# Substitutions in a nanobody against a metagenomic tail protein

The target is a tail protein from metagenomes, possibly just one domain of it. The site is mostly loops, with some strand residues and both ends of the chain.

Target sequence: MARVTRTITSDAFTDPVKLSGYFNLSISGTWTGTITVQRSFDLGDTWHDVDTFTANTEEYGLEPEHTNAVYYRIGAKSSAFTGGSCNLRLSN

Starting nanobody sequence: EVQLVESGGGLVQAGGSLRLSCAASGSTVSTSDMGWYRQAPGKQRVVVASIDSYGTTYYSNSVKGRFTISRDNAKNTVYLQMNSLKPEDTAVYYCWLQDPSNDEYWGQGTQVTVSS

This is the structural model for those sequences.
């Protein structure tokens, strides 16, 4: 099982994690702001927004690519985290 | 029980070379995706290089042309040849393995220190 977690109190992202097929995301805690899921096709050199959330969420997604170059992270972009403490997880 | 044991880290002058090794047991490197992450002091862990079960290699832009990942299936071992080392390469380097069942395993890390 591949997994990354991070608890953030400011703009920050989890470490990158390689995901393929179905995967889980979890956003929990008492916080305000916008959490963004990002995907990279180049081992984390560049990142692309995939989805955003403004509330606690238990969801899953699907990564159809099966290459070693596809990585994900979840966190808050610059100026997107406005208060509190947020627990972040990506796993599959 | 899968275990990954890194070796080959150490202190080296800028411009020098090191070869990291990751010996796997309890899993087969030829059927797994493997790679190297690094974590510099006070920084997040980042991906450096990976090799998939087909032998395709991938590199971050910060190491392309300087680092080479390879594997030796007979020794069940993955290597990272690090050339033209820079102080910015100073980090703990972690071996990583993901088996066909998507189970992920990590080594304990090996320190690489590049002095100017």
């Amino acid at each position: 099982m591949a997994r990354v977690t991070r608890t953030i109190t400011s703009d920050a992202f989890t470490d990158p994690v390689k995901l393929s097929g179905y995967f889980n995301l979890s956003i929990s805690g008492t916080w305000t702001g916008t959490i963004t899921v990002q995907r990279s096709f180049d081992l984390g050199d560049t990142w692309h927004d995939v989805d955003t959330f403004t509330a606690n969420t238990e969801e899953y997604g699907l990564e159809p690519e099966h290459t070693n170059a596809v990585y994900y992270r979840i966190g808050a972009k610059s100026s997107a985290f406005t208060g509190g403490s947020c627990n972040l997880r990506l796993s599959n | 029980e899968v275990q990954l044991v890194e070796s080959g880290g150490g202190l080296v002058q800028a411009g020098g070379s090191l070869r990291l090794s990751c010996a796997a047991s309890g899993s087969t490197v030829s059927t797994s995706d493997m790679g190297w992450y690094r974590q510099a002091p006070g920084k997040q862990r980042v991906v450096v290089a990976s090799i998939d079960s087909y032998g395709t290699t991938y590199y971050s832009n910060s190491v392309k042309g300087r680092f080479t990942i390879s594997r030796d299936n007979a020794k069940n071992t993955v290597y990272l040849q690090m050339n033209s080392l820079k102080p910015e390469d100073t980090a703990v380097y972690y071996c990583w393995l993901q088996d066909p069942s998507n189970d992920e395993y990590w080594g304990q890390g090996t320190q690489v220190t590049v002095s100017s």

Numbering is sequential along each chain, and all substitutions are in the nanobody. The structures and outcomes here are a model's predictions, plausible but never measured.

## Aspartate in place of Glu104

How does a shorter acid fare in CDR3?

Prediction: The mutant ranks higher than the start and becomes the running best. Asp104 keeps the contact with target Ala2 but loses glutamate's hydrogen bond to the Arg3 backbone. Binder Gln98 gains a bond to the backbone of target Lys18, so the benefit may be indirect.

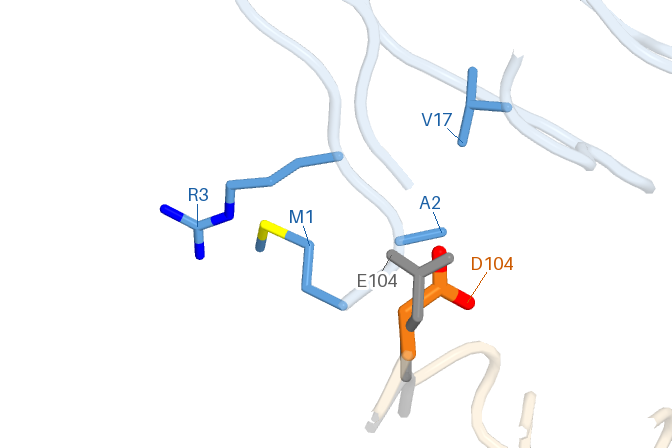
Aspartate (orange) in place of Glu104 (gray), with target Met1, Ala2, Arg3 and Val17 (blue). In every panel, a dashed line is a polar contact in that particular model; the text counts only contacts that most of the models share.

## Histidine in place of Ser50, isoleucine in place of Pro100

What follows from changing CDR2 and CDR3 together?

Prediction: The modelled interface improves, and both substitutions carry forward. Ser50 only grazes target Leu43 and Tyr71, whereas histidine's polar ring rests against Lys18, Ala69 and Tyr71 and hydrogen-bonds to that tyrosine. Neither residue at 100 makes steady contact. Histidine seems the likelier contributor, though it is not isolated here.

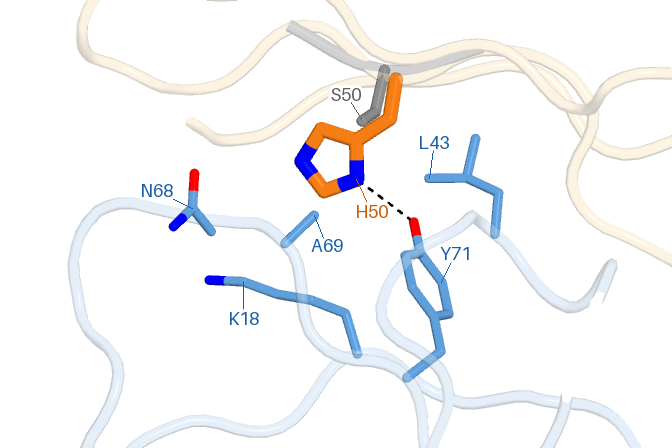
Histidine in place of Ser50, with target Lys18, Leu43, Ala69 and Tyr71.

## Glutamine in place of Asp52

What does a longer, neutral side chain do here in CDR2?

Prediction: The mutant ranks far lower, with no reliable docking. Asp52 only brushes target Thr67 in the running best, so its contacts do not explain the drop.

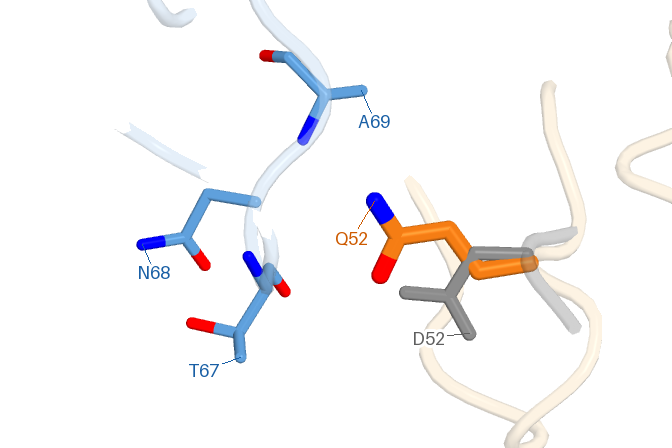
Glutamine in place of Asp52, overlaid on the earlier pose near target Thr67, Asn68 and Ala69.

## Tryptophan in place of Asp33, phenylalanine in place of Tyr59, tyrosine in place of Gln98

How does an aromatic substitution in each CDR play out?

Prediction: The effect is strongly negative, and the model cannot settle on a complex. In the running best, Asp33 forms a salt bridge with target Lys18 and Gln98 hydrogen-bonds to it, while Tyr59 is peripheral. Bulky rings may suit the lysine poorly, but no single substitution can be blamed.

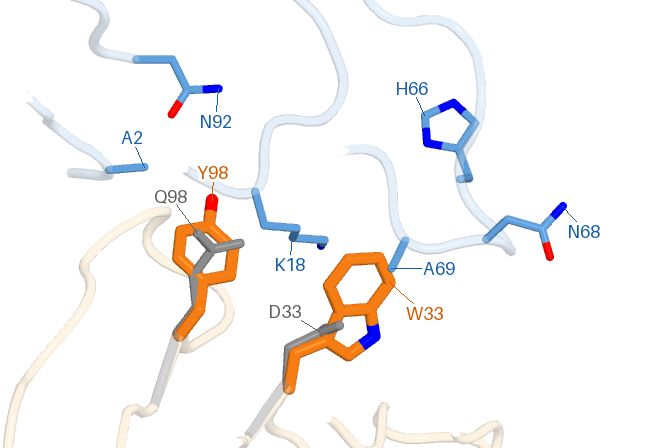
Tryptophan in place of Asp33 and tyrosine in place of Gln98, overlaid on the earlier pose near target Lys18 and Asn68.

## Arginine in place of Tyr58, glycine in place of Asp104

What happens when CDR2 gains a charge and CDR3 loses one?

Prediction: The modelled interface deteriorates. Arg58 still meets target Leu43, but trades tyrosine's contacts with Thr67, Asn68 and Ala69 for hydrogen bonds to the Phe41 and Ala69 backbones. Gly104 hardly reaches the target, and binder Gln98 and Asn102 lose bonds to target backbone. CDR3 may be loosening, though either substitution could be responsible.

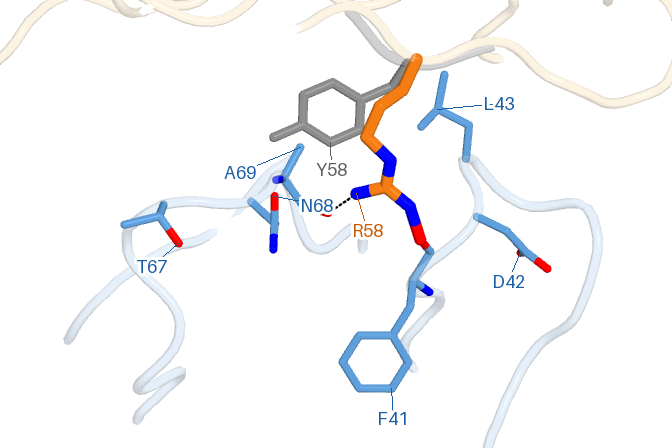
Arginine in place of Tyr58, with target Phe41, Leu43 and Ala69.

## Isoleucine in place of His50

How does a branched hydrocarbon compare with the ring?

Prediction: It is far inferior by the score, and no dependable pose emerges. Isoleucine cannot make histidine's hydrogen bond to target Tyr71. Serine docks without that bond, however, so the trouble may also lie in placing a nonpolar group beside target Lys18.

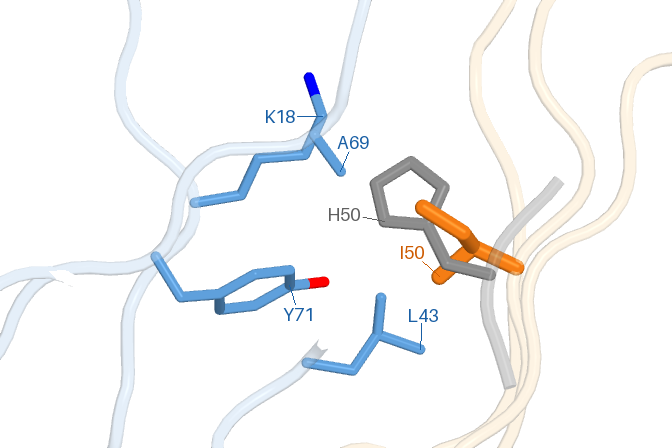
Isoleucine in place of His50, with target Lys18, Leu43, Ala69 and Tyr71.

## Glutamine in place of Asp33, tryptophan in place of His50, isoleucine in place of Asn102

What comes of altering these contacts across the CDRs?

Prediction: The mutant ranks much lower, its placement uncertain. It removes the acid paired with target Lys18, enlarges the ring beside Tyr71, and replaces a residue whose backbone bonds to Met1 and Ala2. Crowding by tryptophan is plausible, but the effects cannot be separated.

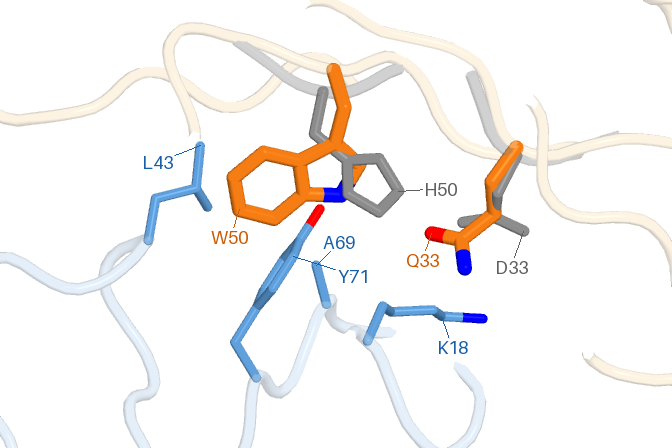
Tryptophan in place of His50 and glutamine in place of Asp33, overlaid on the earlier pose near target Lys18 and Tyr71.

## Leucine in place of Asn102

How does this CDR3 position take a nonpolar side chain?

Prediction: The ranking is essentially unchanged, and the running best stays. Backbone bonds to target Met1 and Ala2 give way to contact with Asn92. Binder His50 gains contact with target Leu43 while Tyr58 loses its bond to Thr67, so gains and losses may cancel.

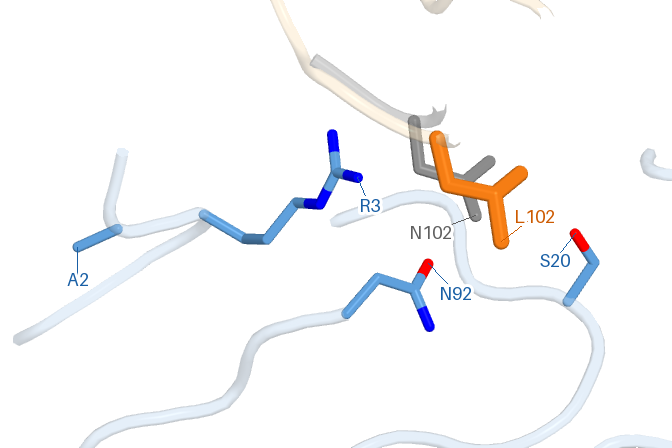
Leucine in place of Asn102, with target Ala2, Arg3, Ser20 and Asn92.

## Phenylalanine in place of Tyr59

What is the effect of removing this CDR2 hydroxyl alone?

Prediction: The effect is neutral, and Tyr59 stays. Both rings only skim target Leu43. This suggests that the earlier aromatic mutant's drop comes from position 33, position 98 or both.

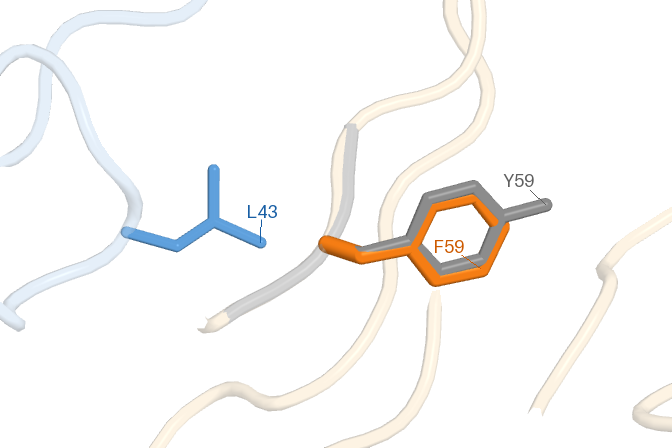
Phenylalanine in place of Tyr59, with target Leu43.

## Arginine in place of Asp33

What does reversing this CDR1 charge do?

Prediction: The modelled interface deteriorates sharply, leaving no trustworthy pose. Aspartate pairs with target Lys18, whereas arginine would bring a long, positive side chain up to it, probably causing repulsion or crowding.

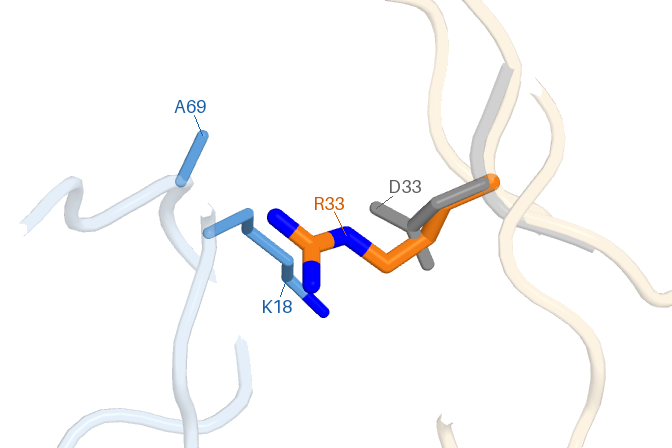
Arginine in place of Asp33, overlaid on the earlier pose near target Lys18 and Ala69.

## Arginine in place of Tyr54, leucine in place of Tyr58, glutamate in place of Asp103

How do these CDR2 and CDR3 substitutions fare together?

Prediction: The mutant is superior by the score and becomes the running best. Arg54 touches target Thr67, as tyrosine does. Of Tyr58's contacts, leucine keeps only Leu43, which binder His50 now also reaches. Glu103 loses aspartate's bond to the target Met1 backbone. A better hydrophobic fit around Leu43 is possible, but the contacts do not clearly explain the gain.

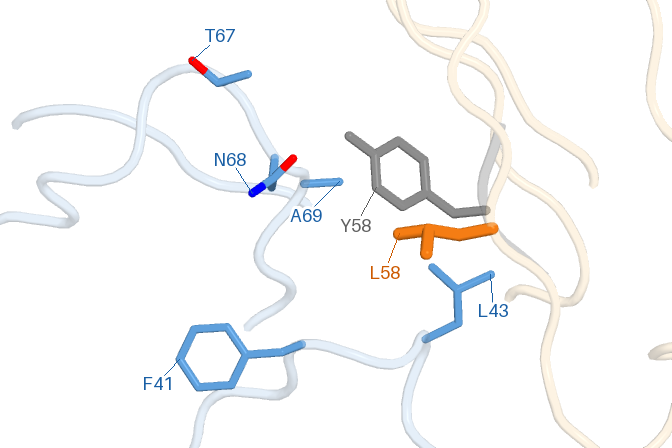
Leucine in place of Tyr58, with target Leu43, Thr67, Asn68 and Ala69.

## Phenylalanine in place of His50, lysine in place of Asp104

What results from a nonpolar ring in CDR2 and a reversed charge in CDR3?

Prediction: The effect is severely negative, with no credible docking. Phenylalanine lacks the ring nitrogens that let histidine bond to target Tyr71. Asp104 forms a salt bridge with target Arg3 in the running best, and lysine would likely repel that arginine. Either could account for the result.

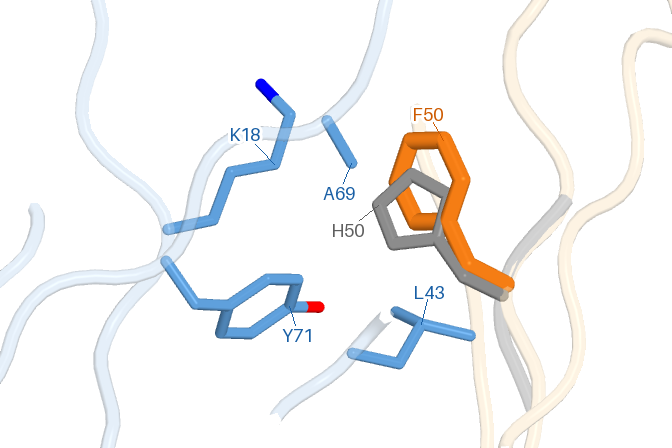
Phenylalanine in place of His50, with target Lys18, Leu43, Ala69 and Tyr71.

## Glycine in place of Glu103

What happens without this CDR3 side chain?

Prediction: The mutant ranks level with the running best and is not kept. Glu103 has only a glancing contact with target Met1, so little seems lost when glycine drops it. Binder Asn102 picks up contact with target Asn92.

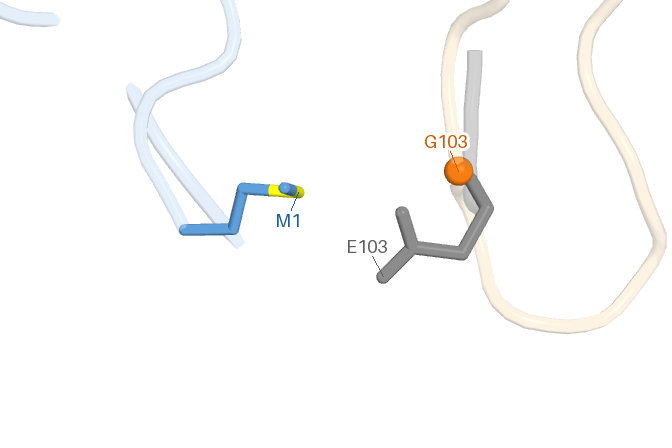
Glycine in place of Glu103, with target Met1.

## Phenylalanine in place of Leu58

How does an aromatic ring compare with leucine here in CDR2?

Prediction: The mutant ranks lower. Phenylalanine retains target Leu43 and adds Ala69, so lost contact is not the explanation. A rigid ring may fit this spot less comfortably than leucine.

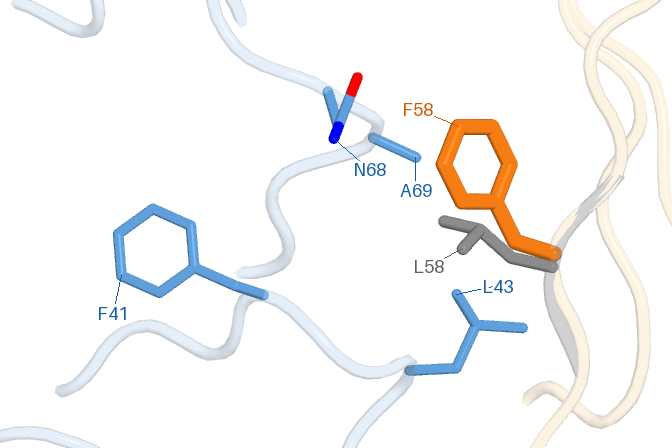
Phenylalanine in place of Leu58, with target Phe41, Leu43, Asn68 and Ala69.

## Glutamate in place of Asp33, valine in place of Tyr59

What do a longer CDR1 acid and a smaller CDR2 residue do?

Prediction: The modelled interface holds steady, and neither is kept. Glu33 touches target Lys18 without the salt bridge, and Val59 remains peripheral. Binder His50 loses contact with Lys18, while framework Tyr37 and Val47 reach target Pro16, perhaps compensating.

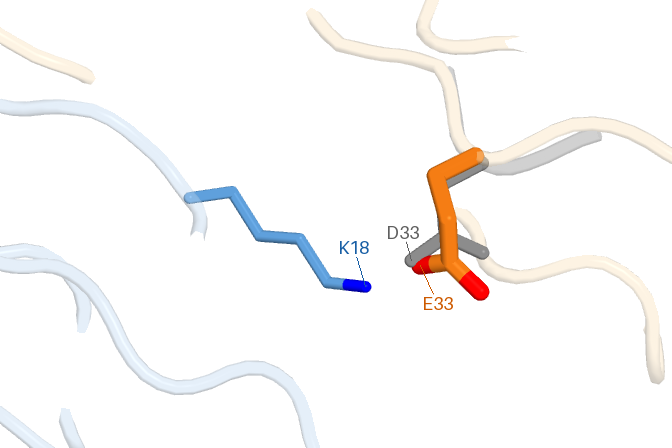
Glutamate in place of Asp33, with target Lys18.

## Aspartate in place of Arg54, glutamine in place of Leu58

How does this pair of CDR2 substitutions compare?

Prediction: The two designs are about equal by the score, so the running best stands. Asp54 lets go of target Thr67. Gln58 keeps Leu43, reaches Asn68 and Ala69, and hydrogen-bonds to the Ala69 backbone, suggesting that a flexible amide can also serve here.

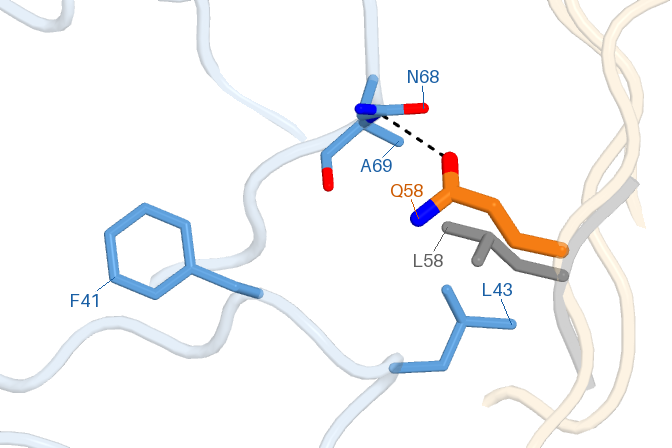
Glutamine in place of Leu58, with target Phe41, Leu43, Asn68 and Ala69.

## Glutamine in place of Asp33, valine in place of Trp96

What follows from changing these CDR1 and CDR3 neighbors of target Lys18?

Prediction: There is no appreciable effect, and neither carries forward. Gln33 touches the lysine without a salt bridge, and Val96 loses tryptophan's contact with it. In the framework, Tyr37 meets target Tyr71 and Gln44 bonds to target Arg6. The salt bridge thus appears dispensable in this setting.

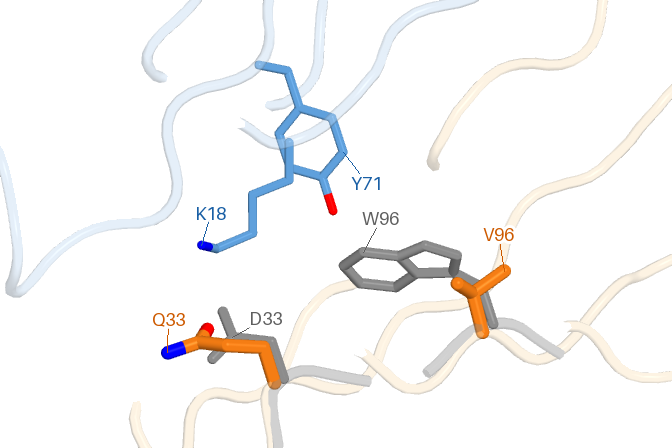
Glutamine in place of Asp33 and valine in place of Trp96, with target Lys18 and Tyr71.

## The best design

The best design overall carries His50, Arg54, Leu58, Ile100, Glu103 and Asp104. It ranks far higher than the start, and its predicted interface is moderately confident.

Final nanobody sequence: EVQLVESGGGLVQAGGSLRLSCAASGSTVSTSDMGWYRQAPGKQRVVVAHIDSRGTTLYSNSVKGRFTISRDNAKNTVYLQMNSLKPEDTAVYYCWLQDISNEDYWGQGTQVTVSS

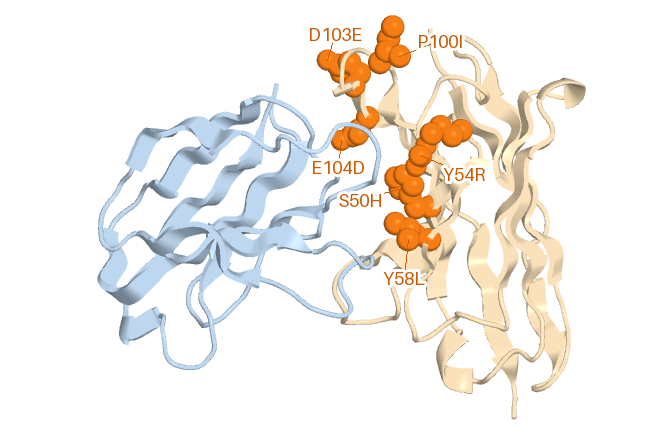
The final complex, with the target pale blue, the binder pale orange and changed side chains as orange spheres.

## What this target wants from a binder

The predictions favor histidine at binder position 50, lying among target Lys18, Leu43, Ala69 and Tyr71 and bonding to the tyrosine. Around Lys18 they favor Gln98 and an acid or amide at 33. Target Arg3 suits aspartate at 104, and Leu43 suits leucine, or possibly glutamine, at 58. Framework Tyr37, Gln44, Val47 and Asn61 meet target Pro16, Asp15, Leu43 and Asp45 respectively, though none is varied here.

Positions 59, 102 and 103 appear tolerant. The predictions argue against arginine at 33, isoleucine at 50, glutamine at 52 and phenylalanine at 58. Large aromatics at 33, 50 or 98, arginine at 58, and glycine or lysine at 104 are also suspect, but only on the evidence of combined substitutions.